# Substitutions in a minibinder against a bacterial GxxExxY protein

The site on this bacterial GxxExxY protein posed a problem of mixed chemistry: aromatic rings lay among polar side chains on a helix and a neighbouring loop. A binder had to cover the nonpolar ring faces while leaving nearby polar groups with hydrogen-bond partners or access to water.

Target sequence: MTLVKNKNIYYPKLSYKLTGLFFKVHNELGRSMSERQYCDAFEKHLKENNVEYQREKEINKIFSNVNSRGNIPDFIIDQKIIVDFKAKRLITKEDFYQMMRYLEVANLPLGIIVNFRSHYLSPKRVINPKFHSSNSGNYS

Starting 74-residue minibinder: MTLLEQIKALIAKLNNPETGAMTMVELLDQIIPLLKQMKAEGASEEDIAEVHRLKRKAQKRIVEKFSEEFKAMQ

Modelled complex:
């Protein structure tokens, strides 16, 4: 019998803080705004909470050992977690594959996709199965 | 237990003062498939509206819970 463990061991404190901010943005704006409006509100909360981030920057401009171009996630948080926002009826497999590409290119372990159009906000964690650390790490 | 009763039980766990914010998020996430099943079984508009009302209150409580926990960490 194979046990499937779906625990996120990467950056639980940061993930916790971000999750709180996702819910705060959803409660403030509701479900009928644009992706840009959700991103703008989230960025304001990141700044107010002194969270380091890059917004809409190519991964190759953030990580010097990355050669590929055209990979522009909505946010990279503290060079640790990639966050993508959606404002559409359903998250698709293509959205998941896009996040997987971002994580592999950046060699980061964790991404979060958040669809604000949902009645129930349900941030989706994406774990990079190919992640490898060149440093011994505490991912707290 | 009916599906509505199961959803209310999840909400009751969510409303427990000892329930942490991340556990509240996980409990809310469990409601999604139950609501889908309620709709598939032909639940009344009245019952569906009750679930949405309970969901809105739960989301407000989750934000409040995160605020409480962040303040306690200060």
């Amino acid at each position: 019998m194979t046990l499937v463990k779906n625990k996120n061991i990467y950056y639980p404190k940061l993930s916790y803080k971000l999750t709180g901010l996702f819910f705060k943005v959803h409660n403030e704006l509701g479900r009928s705004m644009s992706e840009r409006q959700y991103c703008d509100a989230f960025e304001k909360h990141l700044k107010e909470n002194n969270v380091e981030y890059q917004r809409e920057k190519e991964i190759n401009k953030i990580f010097s050992n990355v050669n590929s171009r055209g990979n522009i996630p909505d946010f990279i948080i503290d060079q640790k977690i990639i966050v993508d926002f959606k404002a559409k009826r359903l998250i698709t497999k293509e959205d998941f594959y896009q996040m997987m590409r971002y994580l592999e290119v950046a060699n980061l372990p964790l991404g979060i996709i958040v669809n604000f159009r949902s009645h129930y906000l349900s941030p989706k964690r994406v774990i990079n199965p190919k992640f490898h650390s060149s440093n011994s790490g505490n991912y707290s | 237990m009916t599906l509505l009763e199961q959803i209310k039980a999840l909400i009751a766990k969510l409303n427990n003062p000892e329930t942490g914010a991340m556990t509240m998020v996980e409990l809310l996430d469990q409601i999604i498939p139950l609501l889908k099943q309620m709709k598939a079984e032909g639940a009344s508009e009245e019952d569906i509206a009750e679930v949405h009302r309970l969901k809105r209150k739960a989301q407000k409580r989750i934000v409040e819970k995160f605020s409480e926990e962040f303040k306690a960490m200060q």

In the starting complex, binder helices 2 and 3 lay against target Y16, T19, G20 and F23 on the helix and target H119 to S122 on the loop. Each variant was made from the working design, meaning the best design up to that point, and compared with it. All structures and outcomes were computed, so prediction rather than experiment settled each comparison.

## F66W

Binder F66, on helix 3, packed against target Y16, T19 and G20 and was replaced with tryptophan. The variant's affinity was estimated to be lower than that of the working design. Its binding geometry was uncertain, but the shallow surface over target G20 may have suited a phenyl ring better than the larger indole.

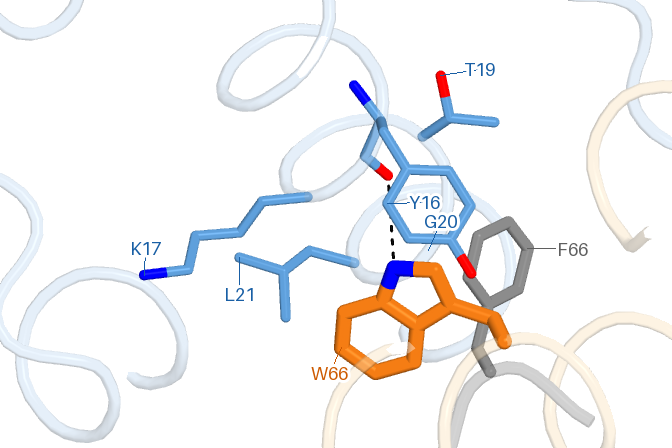
F66W beside target Y16, K17, T19, G20 and L21, with the old side chain gray, the new one orange and target residues blue. The close-ups each come from a single predicted structure, whose polar contacts are dashed; some don't hold up in repeat predictions, and the text doesn't count them.

## M22V

Valine replaced binder M22, which rested on target Y16 and T19 from helix 2. The binder ended up with weaker predicted binding. No reliable arrangement emerged, although a short, branched side chain plausibly lacked methionine's reach.

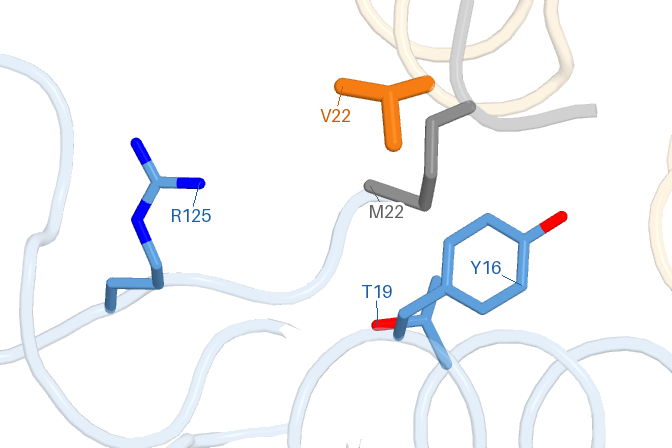
M22V with target Y16, T19 and R125.

## M22N

The same methionine, in contact with target Y16 and T19, was changed to asparagine. The modelled interaction lost strength against the working design. The new contacts could not be established; a shorter, polar amide was probably a poor substitute for a nonpolar chain against a ring.

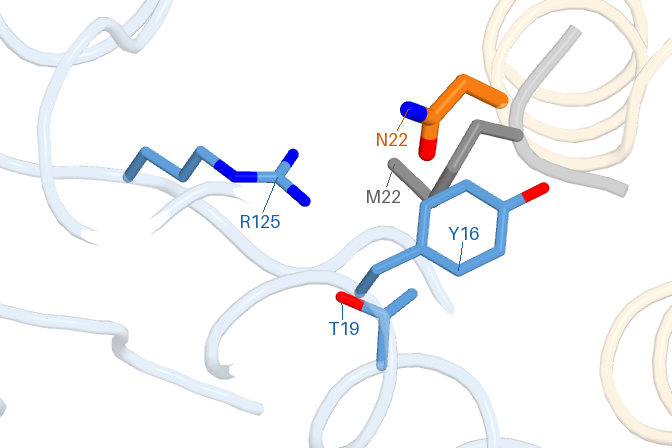
M22N with target Y16, T19 and R125.

## M22A

M22A reduced the side chain lying on target Y16 and T19 to a methyl group. This swap was predicted to leave a weaker binder, and its placement was uncertain. Together, the three substitutions suggested that this position needed a long nonpolar side chain.

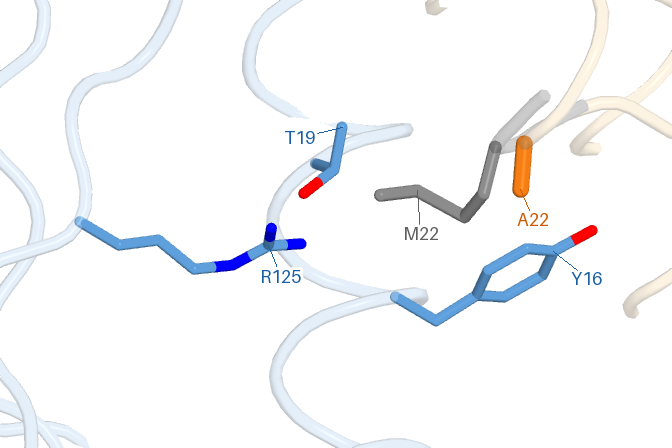
M22A with target Y16, T19 and R125.

## K60Q

Binder K60, on helix 3, only grazed target N27 and was changed to glutamine. The substitution made for essentially unchanged predicted binding and was not kept. Glutamine made the same marginal contact, suggesting that the charge at this peripheral position mattered little.

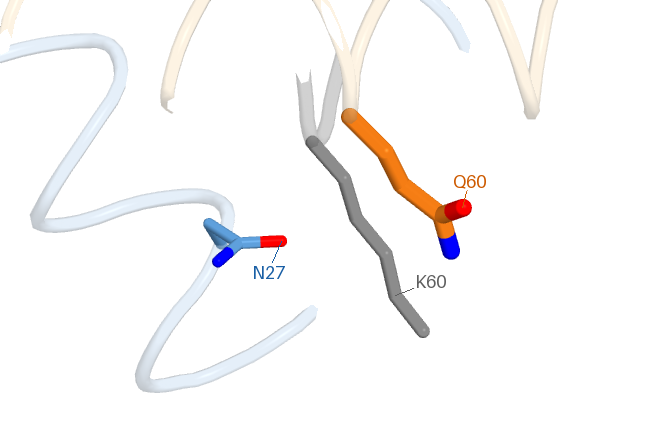
K60Q with target N27.

## K60P

Proline was next placed at binder K60, at the fringe of target N27. Affinity was estimated to be close to that of the working design, which kept its lysine. Proline usually disrupts a helix, and without a dependable structure the apparent tolerance remained unexplained.

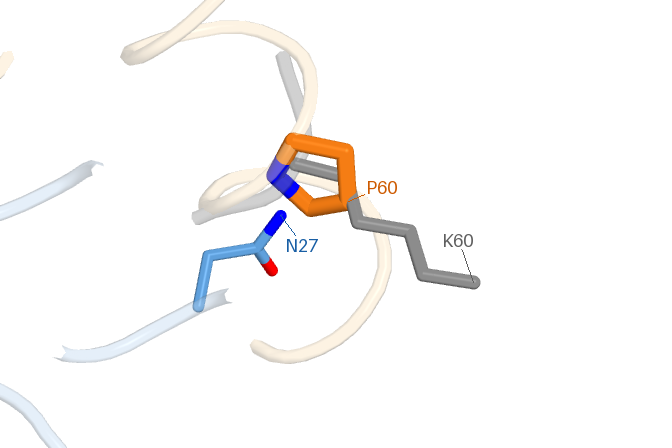
K60P with target N27.

## L35R and F66N

Arginine replaced binder L35, which met target Y120 from helix 2, and asparagine replaced binder F66, which covered target Y16, T19 and G20. With this pair, the design was predicted to bind less well. Neither new side chain could be placed reliably. Both exchanged nonpolar packing groups for polar ones, a likely cost that could not be divided between them.

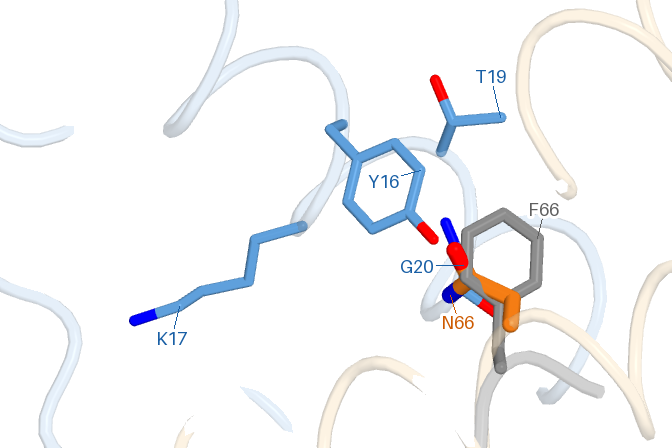
F66N with target Y16, K17, T19 and G20.

## I31L and Q59M

Binder I31, on helix 2 against target Y120, became leucine. Binder Q59, on helix 3 and hydrogen-bonded to target H26 and the backbone of target L121, became methionine. The computed interaction kept about the same strength, and neither substitution was retained. Methionine cannot reproduce glutamine's hydrogen bonds, but the geometry was too uncertain to show whether anything compensated.

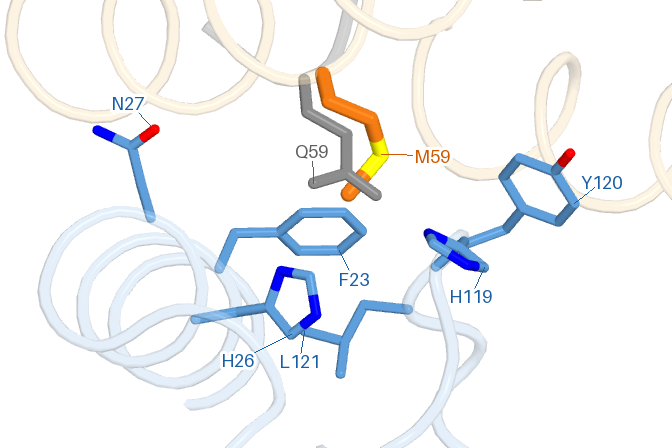
Q59M with target F23, H26, N27, H119, Y120 and L121.

## T23E and M73E

Glutamate replaced both binder T23, on helix 2 with no persistent target contact, and binder M73, which touched target Y16 from the end of helix 3. The double swap was predicted to yield a stronger binder, and it became the working design. Neither glutamate engaged the target consistently, so direct contacts did not explain the gain. Added negative charge may have complemented the target's nearby lysines and arginines at a distance, although neither substitution was tested alone.

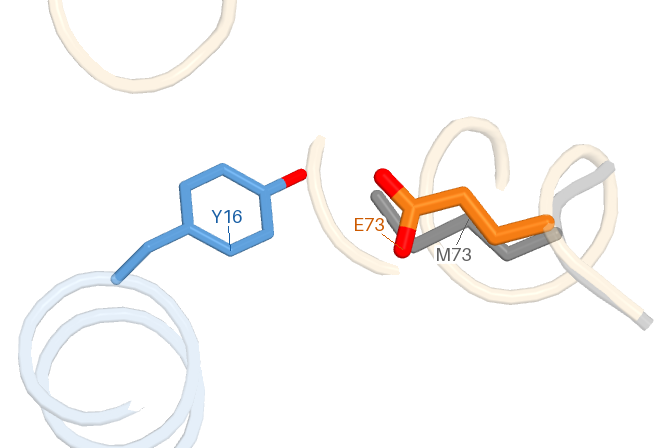
M73E with target Y16.

## E69Q

Binder E69, on helix 3, hydrogen-bonded to target Y16 and was changed to its neutral amide counterpart. This made for a worse binder in the prediction. Q69 lay against target Y16 without the hydrogen bond, and binder A21 also came to rest on that tyrosine. A carboxylate was probably the better acceptor for the tyrosine hydroxyl.

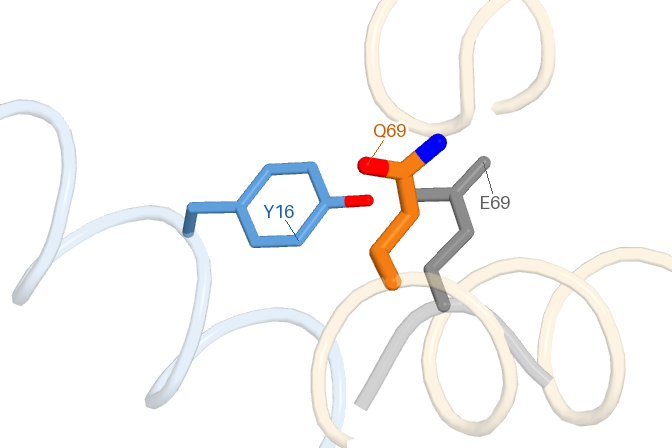
E69Q with target Y16.

## L35A

Binder L35, which packed against target Y120, was shortened to alanine. Affinity was estimated to be far higher than that of the working design, and the substitution was carried forward. A35 had no lasting target contact, but the backbone of binder H52 gained a hydrogen bond to target Y120, while binder V63 lost contact with target K24. Removing bulk may have let the tyrosine settle against helix 3. The earlier loss with a large arginine here was compatible with this reading, though confounded by F66N.

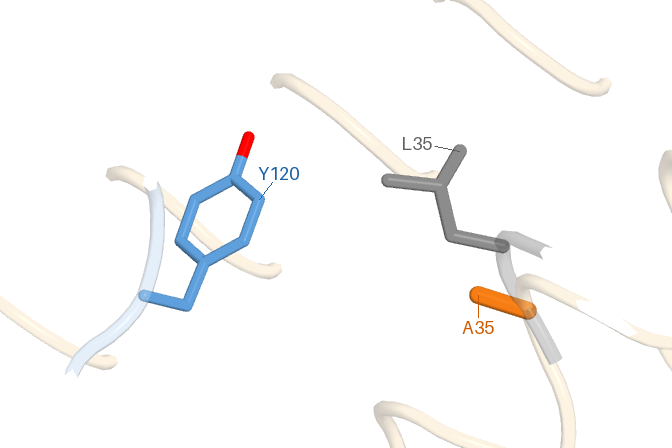
L35A with target Y120.

## A21N

Asparagine replaced binder A21, a helix 2 residue that only brushed target Y16. The binder ended up with much weaker predicted binding. N21 packed against and hydrogen-bonded to target Y16, and binder V25 gained contact with target T19. Binder F70, however, left target Y16 and picked up target L21. The larger side chain may have disturbed the aromatic packing around the tyrosine at a cost exceeding the value of the new contacts.

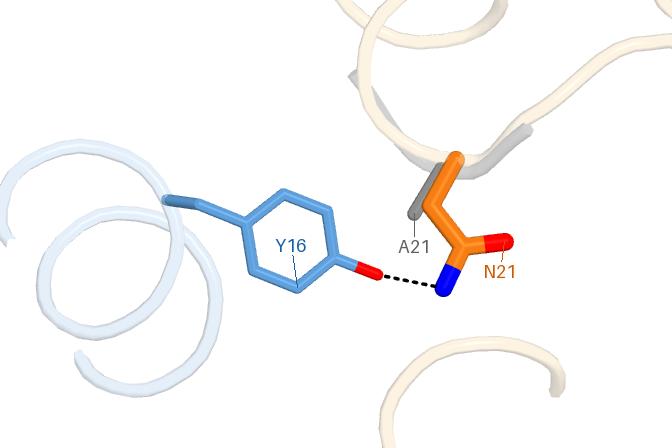
A21N with target Y16.

## D29L and E69I

Leucine replaced binder D29, hydrogen-bonded to target S122 from helix 2, and isoleucine replaced binder E69, which both packed against and hydrogen-bonded to target Y16. The modelled interaction lost a great deal of strength, and no trustworthy arrangement was obtained. Removing two hydrogen-bonding, negatively charged groups was a likely cause, but their separate contributions were unknown.

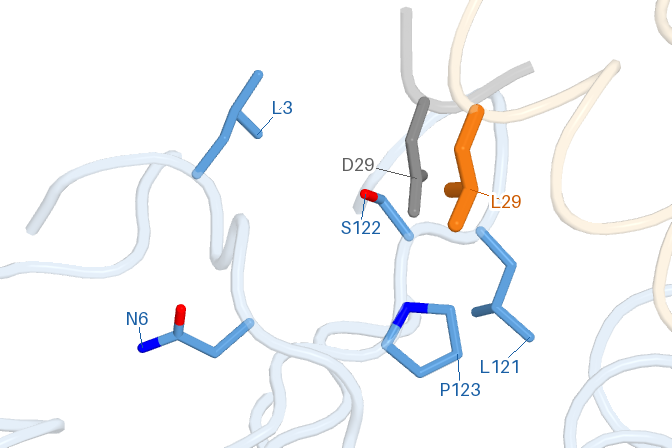
D29L with target L3, N6, L121, S122 and P123.

## H52D

Binder H52, on helix 3, hydrogen-bonded to target Y120 through both backbone and side chain. Swapping in aspartate was predicted to leave an about equally good binder, and histidine stayed. D52 preserved only the backbone bond, suggesting that the side-chain bond was dispensable.

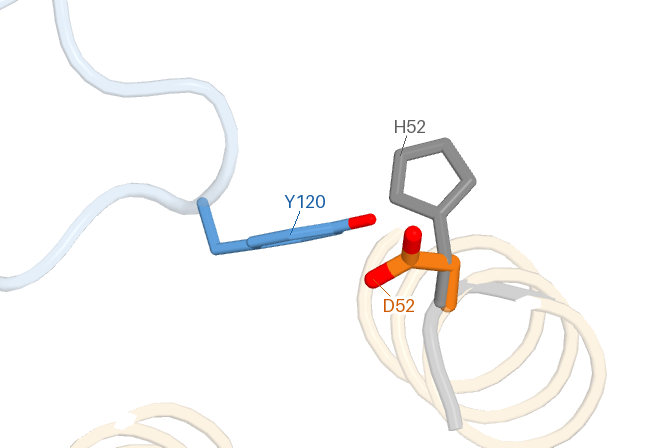
H52D with target Y120.

## E26D

Binder E26, on helix 2 without a stable target contact, was shortened to aspartate. The change made for much the same computed binding and was not adopted. D26 formed a salt bridge with target R125, whose benefit may have been offset by the cost of drawing both charges out of water.

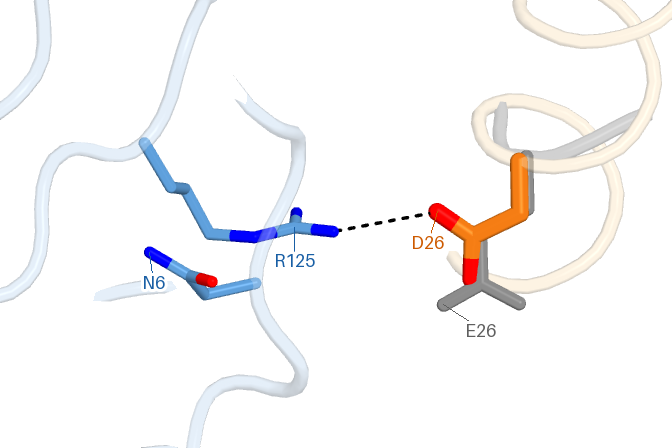
E26D with target N6 and R125.

## E69Q in the L35A background

Glutamine again replaced binder E69, which in this working design both hydrogen-bonded to and lay against target Y16. The variant's affinity was estimated to be far lower. Q69 retained both interactions, so lost contacts could not account for the drop. Both E69Q variants removed a negative charge, which may have strengthened the hydrogen bond or attracted the target's basic residues.

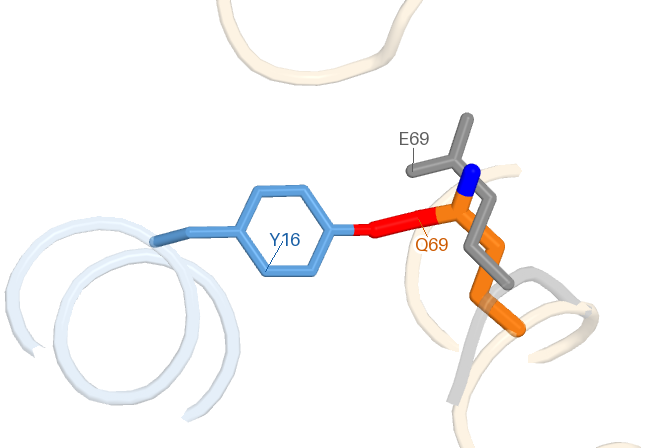
E69Q with target Y16.

## V63L

Binder V63, on helix 3 against target F23 and N27, was enlarged to leucine. The design was predicted to end up binding far worse. L63 kept both contacts and also reached target K24, a contact that had disappeared with L35A. The extra bulk may have kept helix 3 from seating closely, although the contacts alone did not establish this.

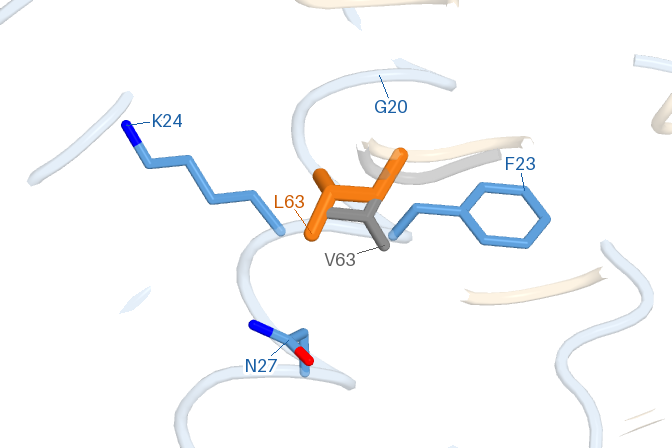
V63L with target G20, F23, K24 and N27.

## K55M

Methionine replaced binder K55, which lay against target Y120 from helix 3. The computed interaction gained strength over the working design, and the substitution was kept. M55 maintained that packing, and binder Q59 gained a hydrogen bond to the backbone of target H119. Methionine probably offered the ring a similarly long, flexible partner without the cost of partly burying a charge.

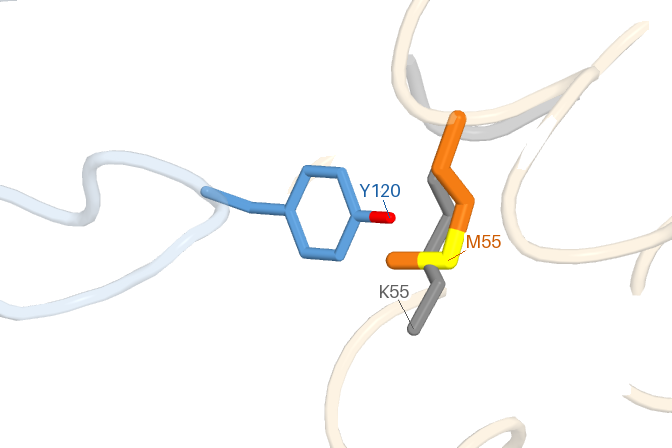
K55M with target Y120.

## The design carrying T23E, L35A, K55M and M73E

The best design overall combined these four substitutions. It was predicted to bind far better than the starting design, and its interface was modelled with confidence.

Final sequence: MTLLEQIKALIAKLNNPETGAMEMVELLDQIIPLAKQMKAEGASEEDIAEVHRLMRKAQKRIVEKFSEEFKAEQ

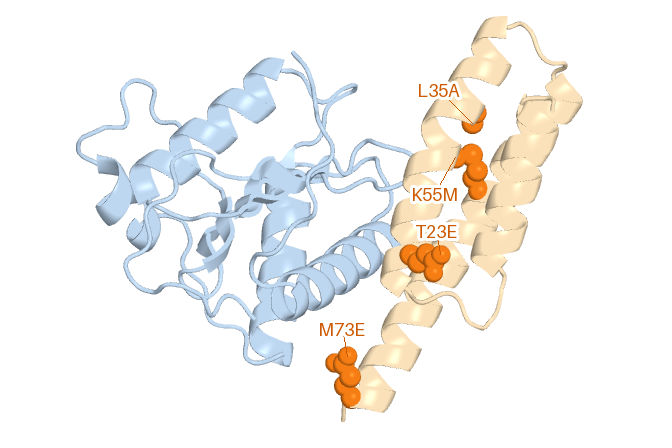
The whole final complex, with the target pale blue, the binder pale orange and side chains that differ from the start as orange spheres.

Along the target helix, the predictions favored closely fitted nonpolar side chains: a long methionine at binder position 22 against target Y16 and T19, phenylalanine at 66 over target G20, and a compact valine at 63 against target F23. Binder V25, I62 and F70 completed this surface but were never varied. Beside target Y16, glutamate was preferred at binder position 69 and a small alanine at 21.

Around target Y120, the predictions favored space and uncharged packing, supplied by alanine at binder position 35 and methionine at 55. Binder I32 and R56 flanked the ring, and the backbone at position 52 hydrogen-bonded to it. Binder D29 and Q59 made further hydrogen bonds to the loop, although no variant isolated their value. Glutamates at binder positions 23 and 73 were favored as a pair.

The predictions argued against larger side chains at binder positions 21, 35, 63 and 66, shorter ones at 22, and loss of the charge at 69. Additional contacts alone were a poor guide: the single largest predicted gain came from trimming a side chain.